The site on this target poses a mixed chemical problem. Nonpolar side chains and loop prolines lie next to exposed backbone groups, with a basic cluster on one side and a glutamate on another, so a binder has to cover greasy surface while accommodating the polar groups around it. The target is an aminoacyl-tRNA synthetase class I anticodon-binding domain-containing protein from unclassified Chloroflexota, and the sequence may represent just one domain.

Target: MVAKGLDAKQSADVARKSYEILAALPELTHAAAEPPMRAYVESSGLSPNQVFGIVRVAVTGQKVSPPLFESMEIIGKEKVLRRLEKAAQMLEKM

Starting minibinder, 83 residues: SENFEFTEKEIEIAIKRGKKLAKKYGVDFEEIVKQFKEEPPSPEFGLGIFLEILNSDDEELYDDNFRLQYLWFKKRKEERKKQ

Predicted starting complex, target first:
């Protein structure tokens, strides 16, 4: 769950920020989610692998998955958000 | 998991859960296994990771992951038919 090149606190911050971005969307669709998440990646100075890797593990439980945004759309907004919050809480206890 | 060294019991559990989920979603479990062997979603996401997921303690999580893989393979198969 801790991303390569990040510590647990930094990884938790990624999970919480991802939560905030996705929670703000009226619907969690691939088209709605990808632009703001990629904007966050660029503004954060982190790599796509670092940010999306944290989100993928939080949401699917695995380091690898089908494409993340399609996976999140299938899983659904409520579950995605709940799992991101849980991941942040777990990382903060580390 | 670490190098995908599964016991016979772990394999049996994964198969049982996989078949139950396939029945739940109206899909062919043997076809899903075949697709993981021949054309996995990615080089890293092979049959070993699929079996590890099916051995998870978290039923909601392995149910969702099974559904993701089924829908992903279905989408890929339908896209091939349009070519």
């Amino acid at each position: 769950m801790v991303a390569k090149g990040l510590d647990a606190k930094q990884s938790a911050d990624v999970a919480r920020k991802s939560y905030e971005i996705l929670a703000a969307l009226p619907e969690l669709t691939h088209a709605a989610a990808e632009p703001p998440m990629r904007a966050y990646v660029e503004s954060s100075g982190l790599s796509p692998n670092q940010v999306f890797g944290i989100v993928r593990v939080a949401v699917t439980g695995q380091k690898v998955s089908p494409p993340l945004f399609e996976s999140m759309e299938i899983i659904g907004k409520e579950k995605v958000l709940r799992r991101l919050e849980k991941a942040a809480q777990m990382l903060e206890k580390m | 998991s670490e190098n995908f060294e599964f016991t016979e019991k772990e394999i049996e559990i994964a198969i049982k859960r996989g078949k139950k989920l396939a029945k739940k979603y109206g899909v062919d479990f043997e076809e899903i296994v075949k697709q993981f062997k021949e054309e996995p979603p990615s080089p890293e996401f092979g049959l070993g990771i699929f079996l590890e997921i099916l051995n998870s303690d978290d039923e909601e999580l392995y149910d969702d992951n099974f559904r993701l893989q089924y829908l992903w393979f279905k989408k890929r198969k339908e896209e091939r038919k349009k070519q």

All structures and changes in binding here come from computation, not experiment. Each mutant is compared with its parent, the best design up to that point.

At the start, the binder's helix 4 supplies most of the interface. Its L68, L71 and W72 cover a patch formed by target P66, P67, S71, I74 and I75, while its E60 and D64 face target K79, R82 and R83. Binder helix 3 lies against the target loop running from Q62 to P66.

The first mutant changes L to E at position 61 and is a poorer predicted binder. In the parent, this helix 4 leucine rests against target T60. With glutamate there, the complex cannot be modelled reliably, perhaps because a charge is poorly suited to replacing that nonpolar contact.

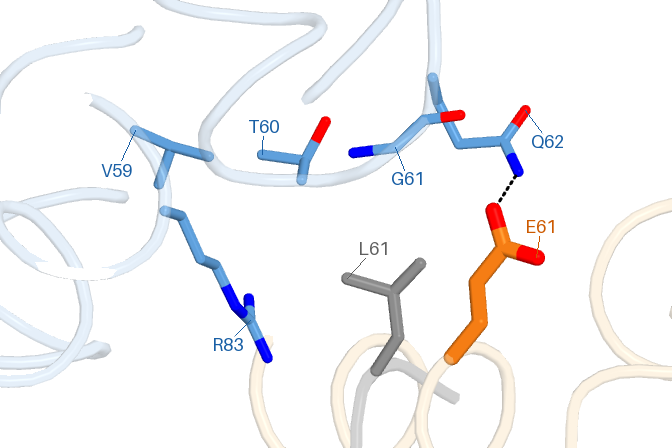
L to E at binder position 61 near target T60, G61 and R83, with the old side chain gray, the new one orange and target residues blue. In every panel, a dashed line is a polar contact in that particular model; some don't hold up in repeat predictions, and the text doesn't count them.

Combining E to D at position 52, E to D at 60 and L to K at 61 is predicted to impair binding. Originally, binder E52 grazes target Q62, E60 forms salt bridges with target R82 and R83, and L61 meets target T60. The mutant has no dependable binding geometry, so the effects of shortening the acids and adding a lysine cannot be separated.

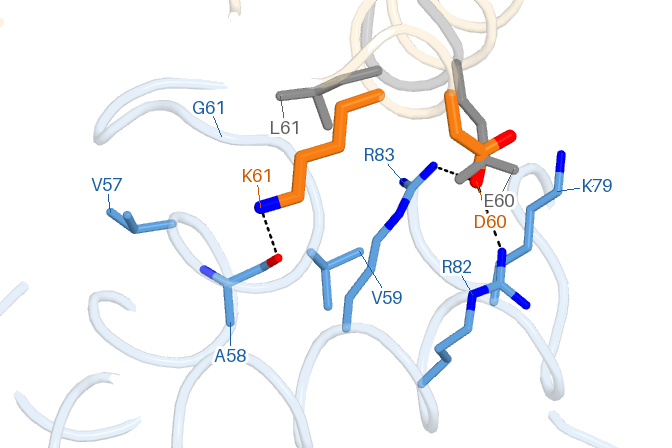
E to D at binder position 60 and L to K at 61, with target V59, G61, K79, R82 and R83.

S to Q at position 56 is predicted to improve binding greatly. The serine, in the loop before helix 4, has no lasting contact, whereas glutamine hydrogen bonds to the backbone of target T60. Its extra reach probably makes this possible. Although binder R67 loses its hydrogen bond to the backbone of target I74, this mutant becomes the parent.

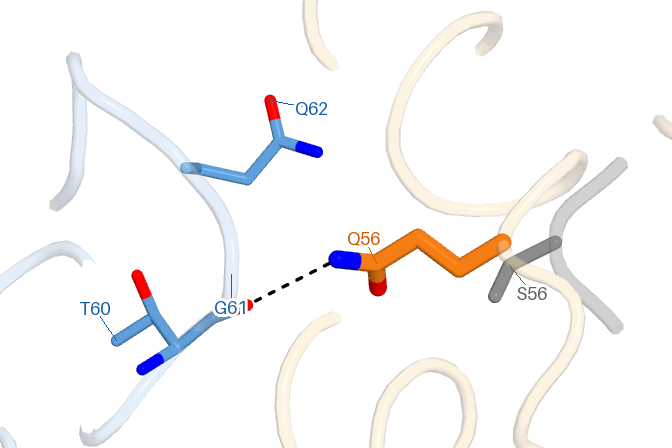
S to Q at binder position 56, beside target T60, G61 and Q62.

With K to E at position 9, F to E at 45 and Q to D at 56, the design is expected to be a much weaker binder. In the parent, K9 on helix 1 is out of contact, F45 on helix 3 covers target V64, and Q56 bonds to the target backbone. No credible complex emerges. Aspartate is shorter than glutamine and normally cannot donate a hydrogen bond, which may matter, but the other substitutions could also contribute.

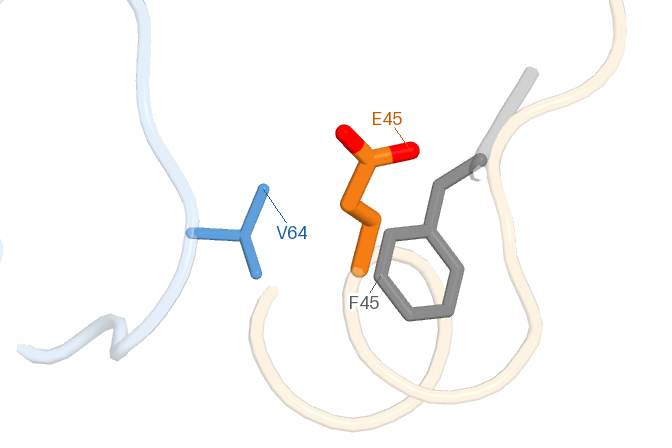
F to E at binder position 45 near target V64, with the mutant overlaid on the parent's pose.

The mutant with F to E at position 45, L to M at 61 and L to I at 68 underperforms badly in silico. The original side chains meet target V64, T60 and R83, and the S71, I74 and I75 patch, respectively. The mutant's placement is too uncertain to say which contacts survive or which substitution is responsible.

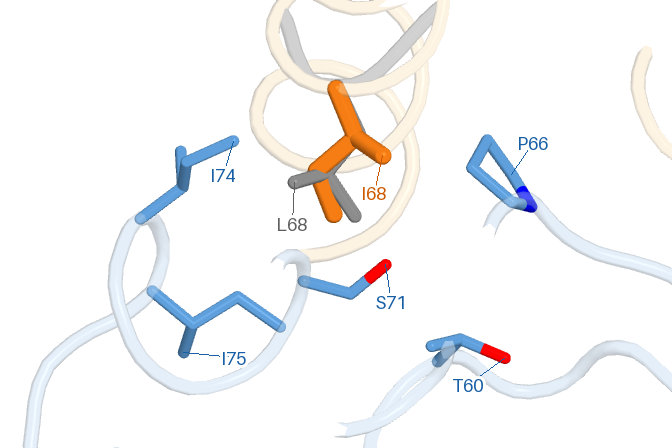
L to I at binder position 68, among target T60, P66, S71, I74 and I75.

Changing F to R at position 45, E to T at 52 and R to F at 67 is predicted to be very harmful. This removes the aromatic ring from target V64, alters a marginal contact with target Q62, and takes a positive charge away from target K79. Relieving that repulsion might seem useful, but without a trustworthy model of the complex no individual effect can be read.

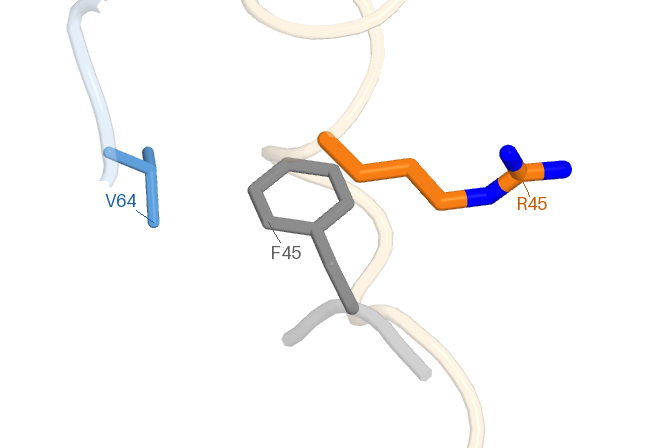
F to R at binder position 45 near target V64, with the mutant superimposed on the parent's pose.

L to E at position 61, now in the Q56 parent, gives a far poorer predicted binder. Leucine sits against target T60 and R83, while glutamate only brushes them and target G61. No salt bridge to R83 appears, so the binder seems to give up packing for nothing in return.

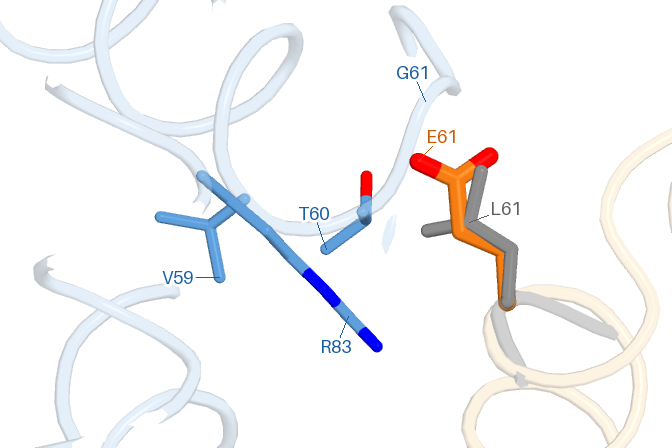
L to E at binder position 61, with target V59, T60, G61 and R83.

Together, D to E at position 57, L to I at 68 and Q to H at 69 are predicted to be helpful. Loop position 57 stays out of contact, and histidine lies on target P66 as glutamine did. Isoleucine keeps the leucine's contacts with target S71, I74 and I75 and adds P66. Elsewhere, binder D64 now touches target I75, and binder R67 settles against target I74 and recovers its backbone hydrogen bond. The branched isoleucine may seat the helix better, but the gain belongs to the set, and all three are carried forward.

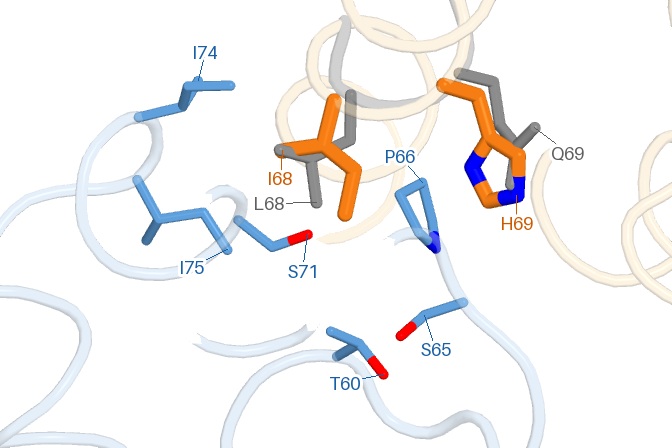
L to I at binder position 68 and Q to H at 69, with target S65, P66, S71, I74 and I75.

In this background, L to E at position 61 is predicted to impair binding. Leucine's contact with target T60 gives way to glancing contacts with T60, G61 and R83. Binder E52 moves against target Q62, but binder I49 leaves target V64. The result across parents suggests that this spot is a poor home for a carboxylate, despite the nearby arginine.

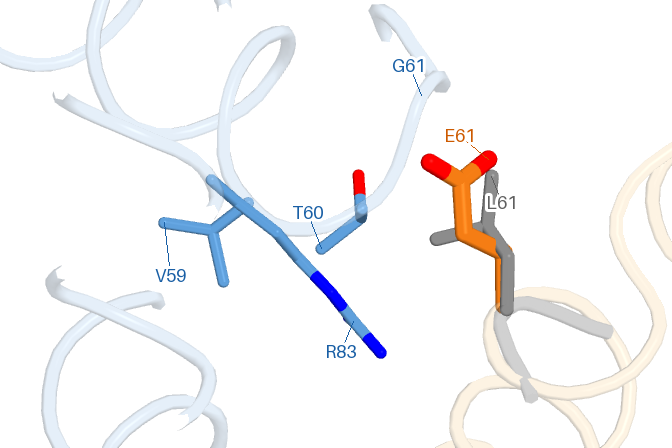
L to E at binder position 61, next to target V59, T60, G61 and R83.

The combination of I to V at position 49, I to L at 68 and K to E at 75 is expected to be a weaker binder. The shorter V49 no longer reaches target V64, L68 gives up target P66, and the salt bridge from position 75 to target E70 becomes a pairing of like charges. Binder R67 also packs less against target I74. Any of these could account for the decline.

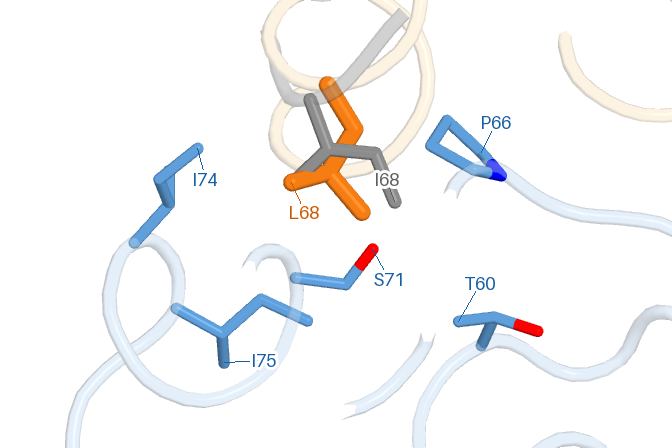
I to L at binder position 68, with target T60, P66, S71, I74 and I75.

E to W at position 60 is predicted to be severely harmful. The glutamate lies along target K79 and pairs with target R82 and R83, while the tryptophan mutant finds no convincing placement. A bulky, neutral ring cannot form those salt bridges and may also crowd the site.

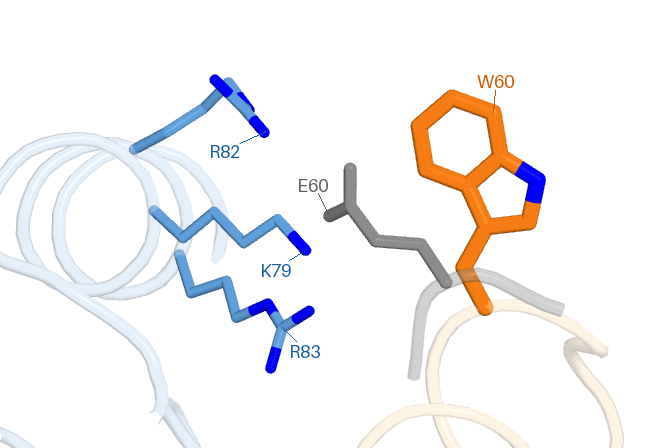
E to W at binder position 60, facing target K79, R82 and R83.

P to Y at position 40 outperforms the parent in silico. The loop proline makes no consistent contact, but tyrosine reaches target V64, alongside binder F45. Binder E52 also closes on target Q62. Extra cover for the valine is a plausible explanation, although removing proline may change the loop too. This becomes the new parent.

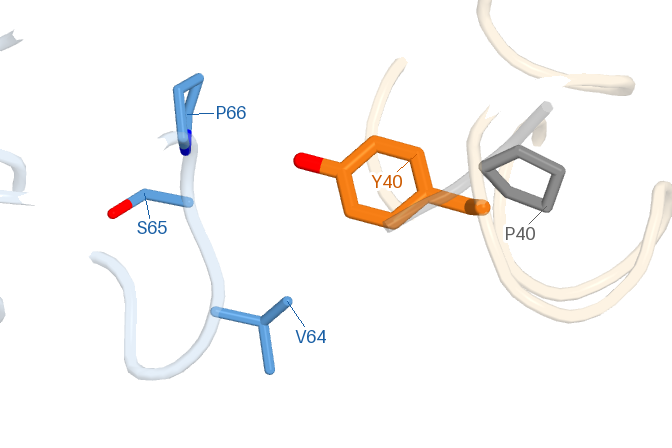
P to Y at binder position 40, near target V64, S65 and P66.

I to S at position 68 yields a poorer predicted binder. Isoleucine spans target P66, S71, I74 and I75, whereas serine retains only I74. A small polar side chain probably leaves this largely nonpolar patch underfilled, and a new contact between binder N65 and target T60 does not make up for it.

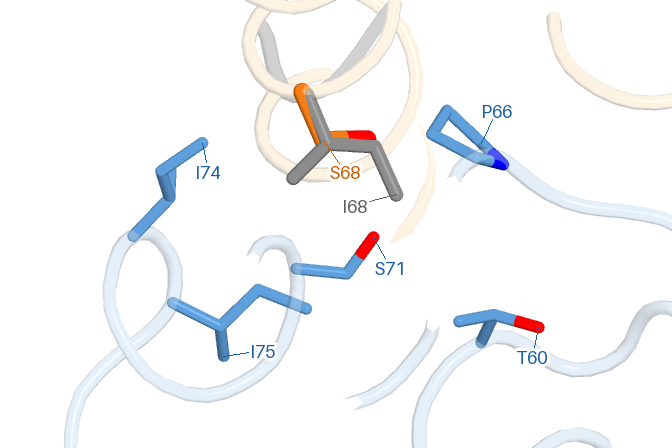
I to S at binder position 68, among target T60, P66, S71, I74 and I75.

E to D at position 60 is predicted to be harmless, though without benefit, so the parent stays. The salt bridges shift from target R82 and R83 to K79 and R83. Read alongside the tryptophan result, this suggests that the basic cluster favors a negative charge and can accommodate either length.

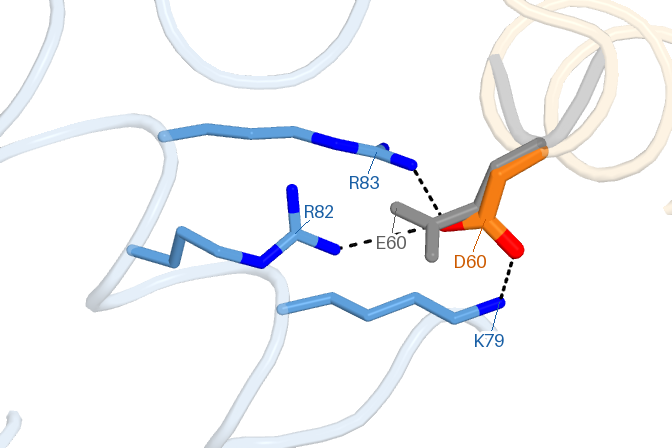
E to D at binder position 60, facing target K79, R82 and R83.

F to E at position 45, E to S at 52 and L to E at 71 together leave predicted binding about the same, and are not kept. E45 only skims target V64, S52 replaces packing against target Q62 with a hydrogen bond, and E71 still lies on target I74, presumably through its methylene groups. The earlier mutants containing E45 fared far worse, but they had different accompanying substitutions and lacked Y40, which may now cover the valine.

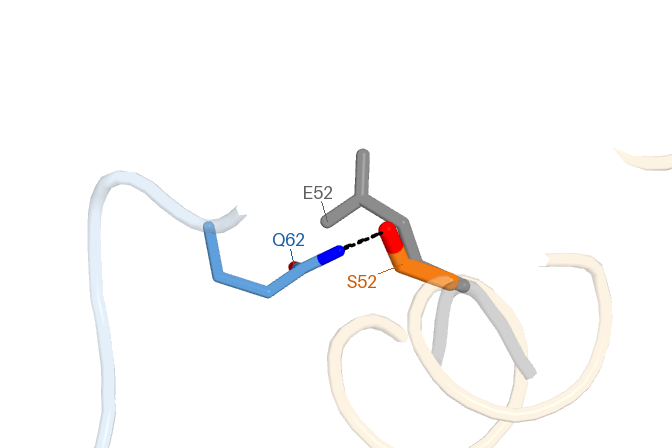
E to S at binder position 52, beside target Q62.

L to Y at position 61 performs on a par with the parent in silico and is not carried forward. Tyrosine keeps the contact with target T60 and extends to R83, while binder Q56 gains contact with target Q62. There is apparently room for a larger neutral side chain, although the added contacts bring no clear gain.

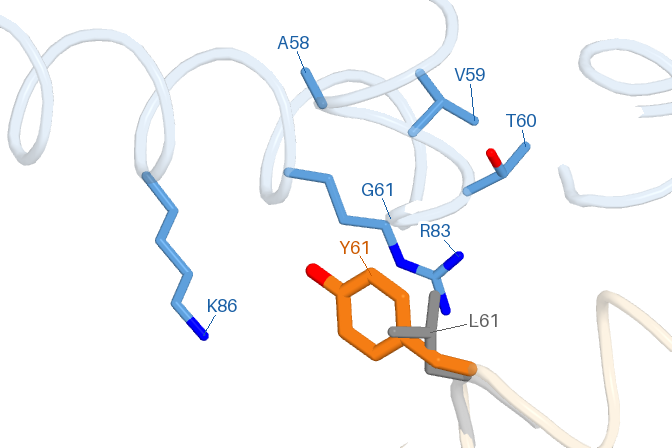
L to Y at binder position 61, with target T60, G61, R83 and K86.

Changing Y to K at position 40, I to G at 68 and K to A at 75 is predicted to impair binding sharply. K40 loses target V64, G68 hardly meets target P66 and I74, and A75 cannot pair with target E70. Binder H69 picks up target S65, but that is little against so much lost surface. Glycine may also destabilize helix 4, and the blame cannot be apportioned.

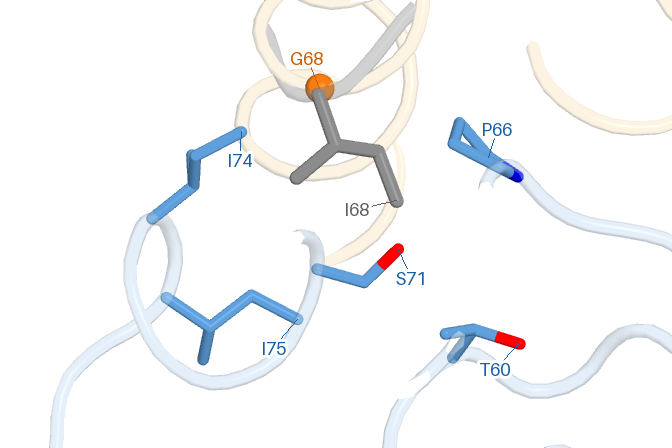
I to G at binder position 68, with target T60, P66, S71, I74 and I75.

I to V at position 68 makes little difference to predicted binding, and the parent is retained. Valine preserves the contacts with target P66, S71, I74 and I75. Both residues branch at the beta carbon and both reach P66, which leucine does not, so that shape may matter more than isoleucine's extra carbon.

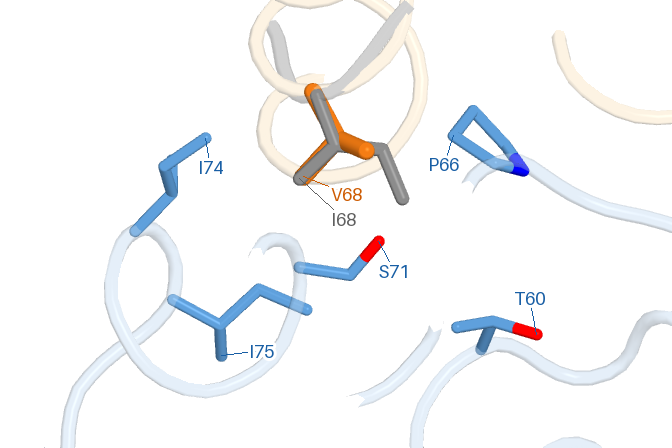
I to V at binder position 68, among target T60, P66, S71, I74 and I75.

The best design overall carries P to Y at position 40, S to Q at 56, D to E at 57, L to I at 68 and Q to H at 69. It is expected to be a much stronger binder than the starting design, and its interface is modelled with confidence.

Final sequence: SENFEFTEKEIEIAIKRGKKLAKKYGVDFEEIVKQFKEEYPSPEFGLGIFLEILNQEDEELYDDNFRIHYLWFKKRKEERKKQ

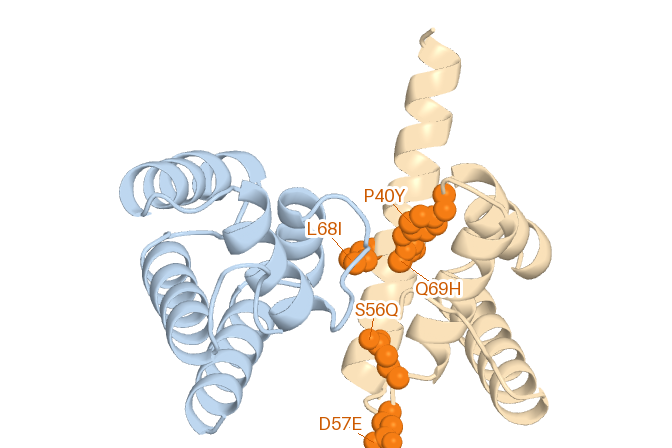
The final complex, with the target pale blue, the binder pale orange and side chains that differ from the start as orange spheres.

For this target, the predictions favor a nonpolar, beta-branched residue at binder position 68 to fill the patch around target P66, I74 and I75, an acid at 60 facing the basic cluster, and leucine or tyrosine at 61 against target T60. They also favor glutamine at 56 to reach the target backbone, and tyrosine at 40 over target V64. Binder D64, N65, R67, W72 and K75 supply further salt bridges, hydrogen bonds and packing, but none is tested alone, and the two mutants that remove the pairing of K75 with target E70 both carry other substitutions. Positions 45, 52 and 71 appear more forgiving, at least when changed together with Y40 present. The predictions argue against glutamate at 61, tryptophan at 60, and a very small or polar residue at 68.